The binder covers a patch of a phosphotyrosine protein phosphatase I domain-containing protein from Chlorobiales. This surface brings together helices, a strand, loops and the end of the chain, with tyrosines lying among arginines. The binder, a 68-residue minibinder, meets it mainly with its second and third helices. All structures here come from modelling, and every effect on binding is a prediction drawn from those structures, not a measurement.

Target sequence: MKRSILFLCTANAIRSQIAHALLESLSADFVVYSAGVTPVRTIDKLTFQTLREIGVDISSHRTSDIEEFRHVTLDILITMSATAYRDCPRWLYENEQLICGHWGFEDISGRGAARFRELRDHIMLHLRAFLAEYRPELSRDELAALVRKFTR

Starting binder: MLSEEDRRFLEDLERRFAEADPADGVDLFMKVRRRPLTEQQEKILIEELDKFDEEQERRRREEERRRR

Modelled complex:
Amino acid sequence: MKRSILFLCTANAIRSQIAHALLESLSADFVVYSAGVTPVRTIDKLTFQTLREIGVDISSHRTSDIEEFRHVTLDILITMSATAYRDCPRWLYENEQLICGHWGFEDISGRGAARFRELRDHIMLHLRAFLAEYRPELSRDELAALVRKFTR
Amino acid sequence: MLSEEDRRFLEDLERRFAEADPADGVDLFMKVRRRPLTEQQEKILIEELDKFDEEQERRRREEERRRR
Repeated sequence: MKRSILFLCTANAIRSQIAHALLESLSADFVVYSAGVTPVRTIDKLTFQTLREIGVDISSHRTSDIEEFRHVTLDILITMSATAYRDCPRWLYENEQLICGHWGFEDISGRGAARFRELRDHIMLHLRAFLAEYRPELSRDELAALVRKFTR
Repeated sequence: MLSEEDRRFLEDLERRFAEADPADGVDLFMKVRRRPLTEQQEKILIEELDKFDEEQERRRREEERRRR
């Protein structure tokens, strides 16, 4: 069975959308979600543009509130901003079976396309390194150790 | 001023966050927050988390500088 992974940031407009899209493009081994703790209405235009530059189309994506996932079985949570783990709902951190990691990346809202490309490429590099060590056969304890190893 | 109980809570958090890598800090925050905390203890936890986050952001900025 595929493991589920949710990328959580503040607004779900940039960082978590990039990670969501890139993981889906790089691997068939996951069911991938993304959300925000305080989502904005729309995904950032530069998120769309910079992903399209490398052939990744997220026209079907939308921003989502983390509360929408209350009844979804999640295996892995990756927070991508400090406010994501500070402000995550109680039902999420009470789930002791959830494997949690943190991939801290700068909030680049309001920055230009070059900075978005740098962020996209940095997240891609991190994802490729993670996937190079990931195997579907990993036990839960092995997976937790891998997620911990890639926390930054 | 902090009560003796709240001082011990602060000192324990300071020690644990000072020793933590990023994974330890997030895990520590989540575990402590599951506990029933007083209003003062929650304030202490958030302040220590903010210090930890600032240090992690500083470390990440240094990493980015090396990549440039």

Each mutant carries one edit and is compared with the working design, the best so far. Residues numbered above 68 belong to the target, and the others named here to the binder.

## Aspartate at 34

What happens with aspartate in place of Arg34, in the binder's second helix? Predicted affinity falls steeply. The arginine lies against the target's Tyr93 and hydrogen-bonds to its backbone, while its own backbone bonds to Arg90. The mutant cannot be placed reliably on the target. Aspartate probably lacks the reach, and it brings negative charge near the target's Glu94 and Glu96.

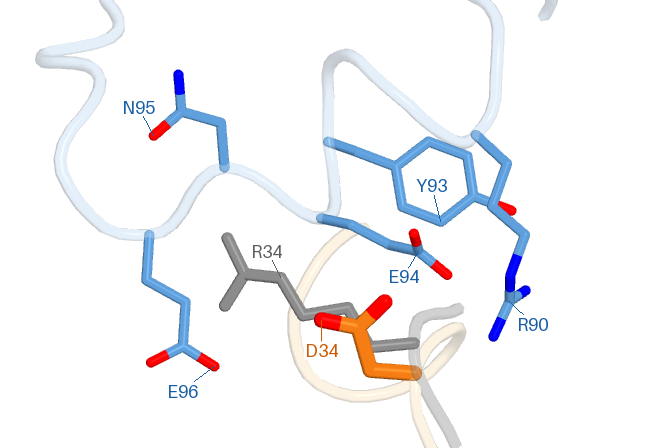
Aspartate (orange) in place of Arg34 (gray), laid onto the earlier pose, with the target's Arg90, Tyr93, Glu94 and Glu96 in blue. In every panel, a dashed line is a polar contact in that particular model; the text counts only contacts that most of the models share.

## Phenylalanine at 49

How does phenylalanine in place of Leu49 fare in the third helix? The mutant is predicted to bind worse. Leucine rests against the target's Tyr85 and Arg86, but the ring keeps only Tyr85. The binder's Phe29 also loses Arg86, and Met30 loses Tyr85 and Cys88, suggesting that the extra bulk disturbs the fit of the second helix.

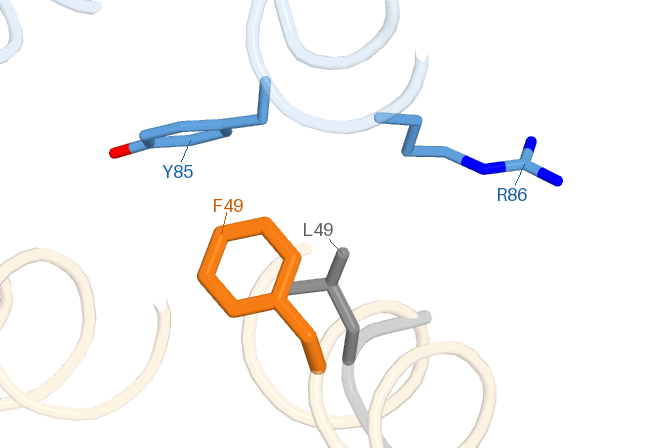
Phenylalanine in place of Leu49, with the target's Tyr85 and Arg86.

## Glutamate at 29

What about glutamate in place of Phe29, in the second helix? This edit is predicted to destabilize the complex severely. The ring covers the target's Tyr85 and Arg86, and without it the binder's position becomes uncertain. A carboxylate could in principle pair with the arginine, but it seems a poor substitute for a broad nonpolar face.

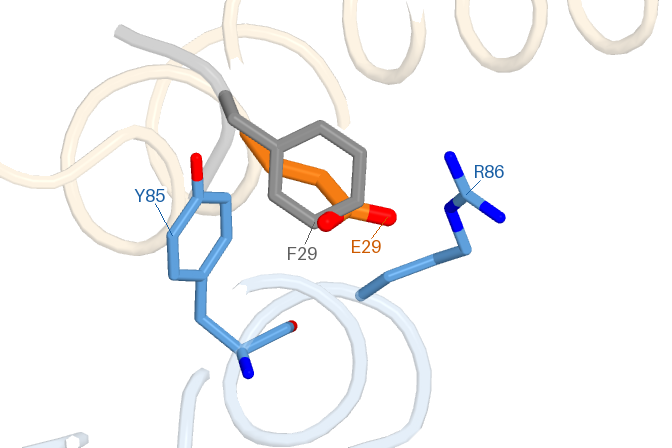
Glutamate in place of Phe29, laid onto the earlier pose beside the target's Tyr85 and Arg86.

## Glutamine at 33

One turn along, what does glutamine in place of Arg33 do? It is expected to reduce affinity greatly. Arg33 hydrogen-bonds to the backbone of the target's Arg86 and leans on Tyr93, whereas the mutant yields no trustworthy arrangement. Glutamine can donate hydrogen bonds too, but it is shorter and uncharged, and may be unable to make both contacts.

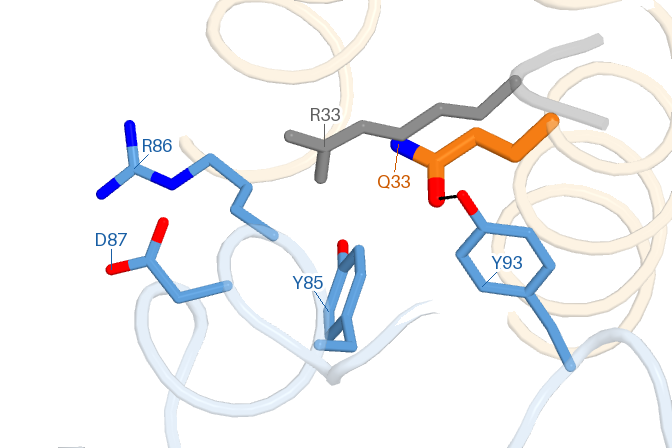
Glutamine in place of Arg33, with the target's Tyr85, Arg86, Asp87 and Tyr93.

## Glutamine at 49

And glutamine in place of Leu49? Predicted affinity falls. Glutamine stays against the target's Tyr85 and adds a hydrogen bond to it, but gives up leucine's contact with Arg86. The binder's Met30 also parts from Cys88, and Asp53 from Ala82. The new bond apparently does not repay the lost packing.

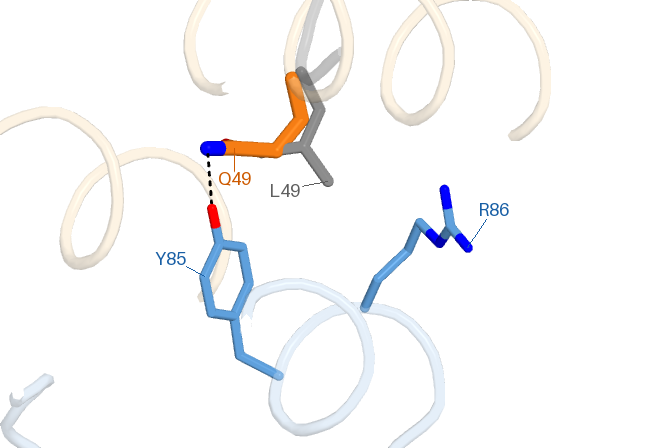
Glutamine in place of Leu49, beside the target's Tyr85 and Arg86.

## Threonine at 26

What follows from threonine in place of Val26, in the second helix? The mutant is predicted to bind far worse. Valine nestles against the target's Tyr85 and His102, and with threonine the placement of the binder is in doubt. The side chains are nearly the same shape, so the likely cause is chemical: a hydroxyl replaces a methyl, and burying it without a partner is costly.

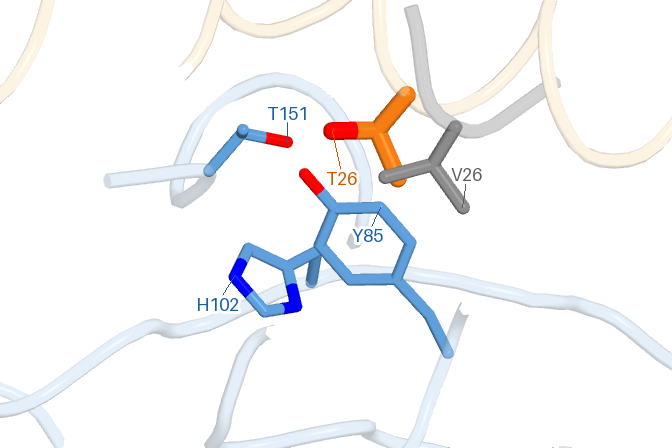
Threonine in place of Val26, with the target's Tyr85, His102 and Thr151.

## Alanine at 52

What comes of alanine in place of Phe52, in the third helix? The edit is expected to reduce affinity. Phe52 only grazes the target's Tyr85, yet the mutant has no dependable position on the target. So faint a contact does not explain the loss. Perhaps the ring helps brace the binder's own helices.

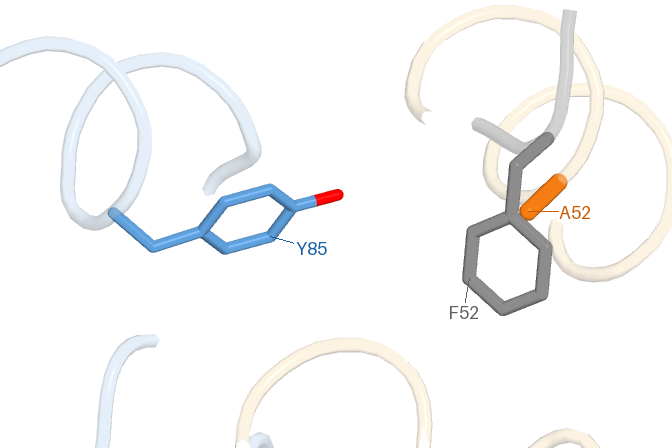
Alanine in place of Phe52, near the target's Tyr85.

## Methionine at 29

How does the complex respond to methionine in place of Phe29? It is predicted to be destabilized. Methionine keeps the target's Tyr85 but lets go of Arg86. The binder's Met30 trades Tyr85 for Cys100, Leu49 loses Arg86, and Asp53 loses Ala82. Since methionine costs less than glutamate, nonpolar character probably helps here, but the flat ring seems necessary for the full fit.

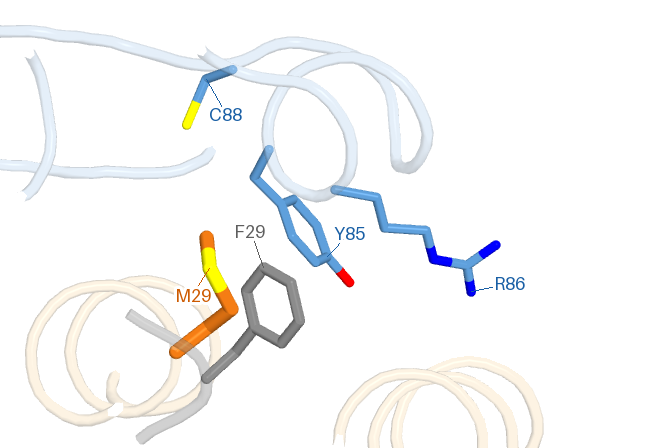
Methionine in place of Phe29, with the target's Tyr85, Arg86 and Cys88.

## Glutamate at 34

Where does glutamate in place of Arg34 lead? To a sharp fall in predicted affinity. As with aspartate, no reliable complex emerges to replace the one in which arginine holds the target's Tyr93. An extra methylene makes no evident difference. Both acids lack arginine's hydrogen-bond donors and may be repelled by the target's nearby glutamates, and these mutants cannot separate the two effects.

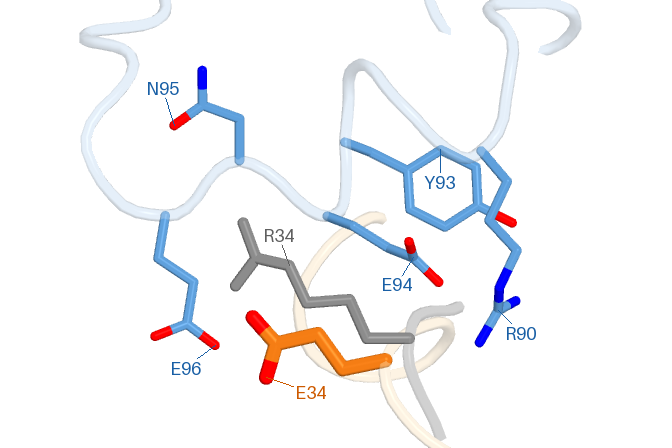
Glutamate in place of Arg34, laid onto the earlier pose near the target's Arg90, Tyr93, Glu94 and Glu96.

## Valine at 49

What would valine in place of Leu49 do? Predicted affinity is essentially unchanged, so the starting sequence remains the working design. Like leucine, valine touches the target's Tyr85 and Arg86. Elsewhere, the binder's Arg68 gains a salt bridge to Glu118, and Met30 loses Cys88. Phenylalanine and glutamine both lose Arg86, which suggests that this position suits a compact aliphatic side chain able to keep it.

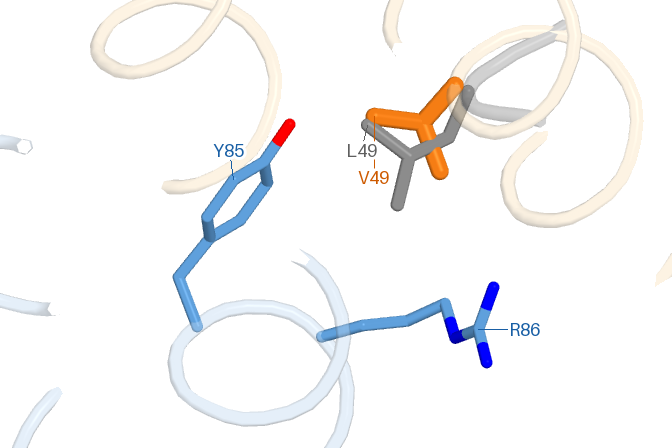
Valine in place of Leu49, with the target's Tyr85 and Arg86.

## Methionine at 22

At the start of the second helix, what is the effect of methionine in place of Pro22? The mutant is predicted to bind far better, and becomes the working design. Proline contacts the target's Thr151 and Arg152. Methionine keeps these and extends to Tyr85 and His102, plausibly filling space that proline's short ring cannot reach. The binder's Asp53 also settles against Tyr85, and Arg68 forms a salt bridge with Glu118.

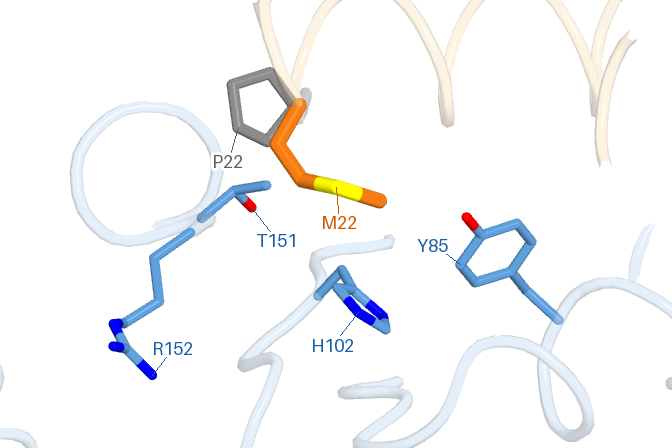
Methionine in place of Pro22, with the target's Tyr85, His102, Thr151 and Arg152.

## Phenylalanine at 30

With Met22 present, what does phenylalanine in place of Met30 do, midway along the same helix? It is expected to enhance affinity, and it is carried forward. Methionine sits among the target's Tyr85, Cys88 and Tyr93. The ring retains them and adds Cys100, although the binder's Val26 slips away from His102. A larger, more rigid side chain probably fills this hydrophobic hollow more completely.

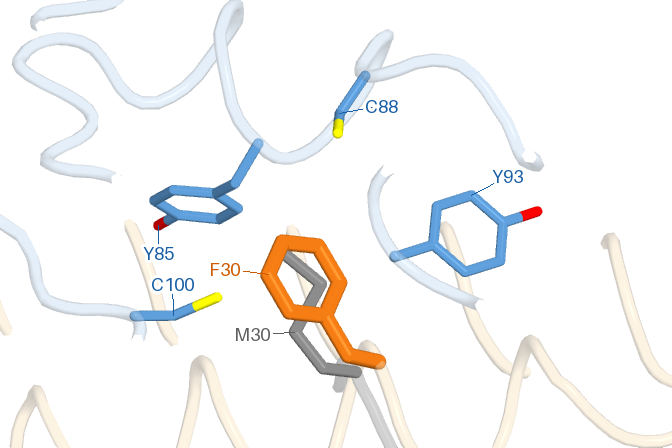
Phenylalanine in place of Met30, among the target's Tyr85, Cys88, Tyr93 and Cys100.

## Lysine at 23

Next to Met22, how does lysine in place of Ala23 turn out? Predicted affinity drops heavily. Alanine fits against the target's Arg148 and Thr151, and lysine keeps these while adding Lys149. The binder shifts: Val26 gains His102 and Thr151, Met22 loses Thr151, Phe29 loses Arg86, and Arg33 swaps a hydrogen bond with Arg90 for one with Tyr93. New contacts need not be favorable, and a long positive side chain beside Arg148 and Lys149 probably brings repulsion and crowding.

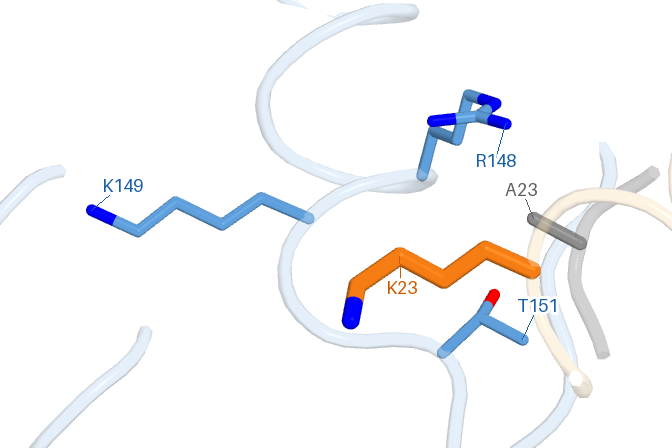
Lysine in place of Ala23, with the target's Arg148, Lys149 and Thr151.

## Leucine at 26

What does leucine in place of Val26 bring? It is predicted to stabilize the complex, and joins Met22 and Phe30 in the working design. By now valine touches only the target's Tyr85, while leucine also reaches Cys100 and Gly101 on the strand. Taken with threonine, this points to a site that favors nonpolar side chains and has room for another carbon.

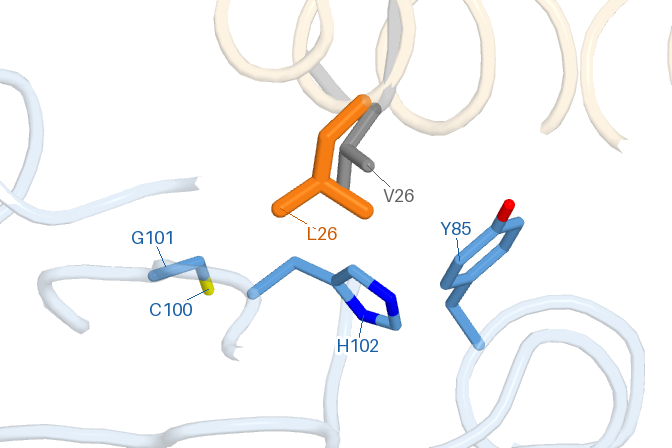
Leucine in place of Val26, with the target's Tyr85, Cys100, Gly101 and His102.

## Serine at 30

And what of serine in place of Phe30? The mutant is predicted to bind much worse. Where the ring meets the target's Tyr85, Cys88, Tyr93 and Cys100, serine makes no lasting contact. The binder's Leu26 moves from Cys100 and Gly101 to His102, Met22 loses Arg152, and Arg33 gains a hydrogen bond to the Tyr85 backbone. A small polar residue presumably leaves the hollow empty, letting its neighbors drift.

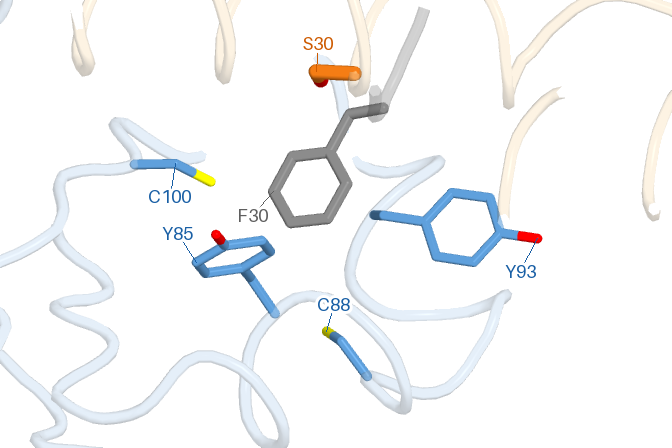
Serine in place of Phe30, with the target's Tyr85, Cys88, Tyr93 and Cys100.

## Glutamine at 22

How does glutamine in place of Met22 compare? Predicted affinity holds about level, and the working design keeps methionine. Glutamine still lies against the target's His102, Thr151 and Arg152, and meets Tyr85 through a hydrogen bond instead of packing. The side chains are similar in length, so the advantage over proline probably owes more to reach than to hydrophobicity.

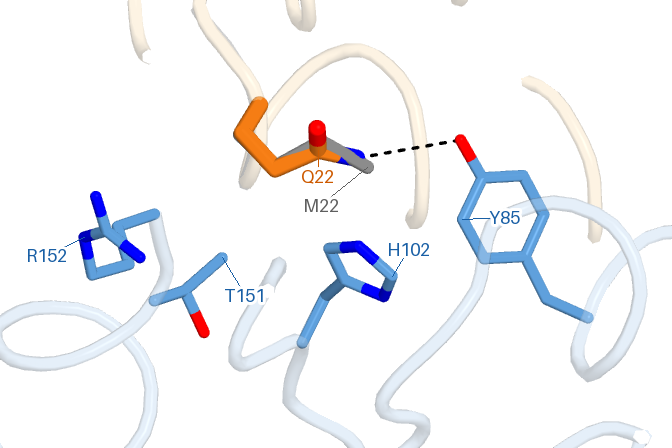
Glutamine in place of Met22, with the target's Tyr85, His102, Thr151 and Arg152.

## What the target favors

The best design has methionine in place of Pro22, leucine in place of Val26 and phenylalanine in place of Met30, and is predicted to bind far better than the starting binder.

Final binder: MLSEEDRRFLEDLERRFAEADMADGLDLFFKVRRRPLTEQQEKILIEELDKFDEEQERRRREEERRRR

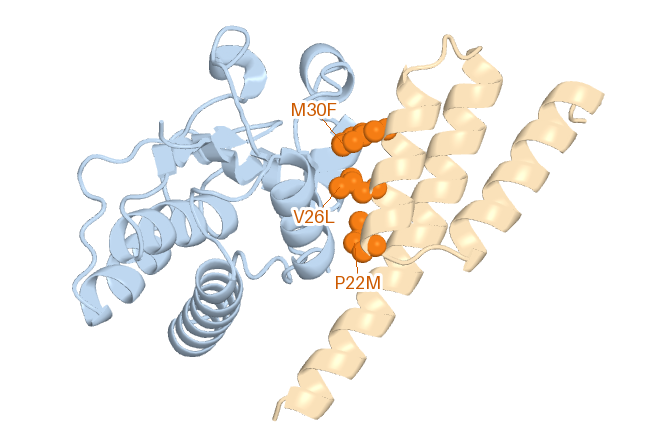
The whole final complex, with the target in pale blue, the binder in pale orange and the changed side chains as orange spheres.

The predictions favor a second helix that closely covers the target's Tyr85 and the surface around it. Binder position 22 does best with a long, uncharged side chain, methionine or glutamine. Position 26 favors leucine, reaching the strand, and positions 29 and 30 favor phenylalanine, one against Arg86 and the other in the hollow by Cys88, Tyr93 and Cys100. Arginines at 33 and 34 supply hydrogen bonds to the target's backbone. In the third helix, the predictions favor leucine or valine at 49 and keeping Phe52.

Around this core, the binder's Asp24 and Asp27 pair with the target's Arg148, Asp50 with Arg86, and Glu63 and Glu64 with Arg152, though no mutant tests these salt bridges. The predictions argue against lysine at 23, the polar residues tried at 26, 29 and 30, glutamine at 33, acids at 34, and a ring or an amide at 49.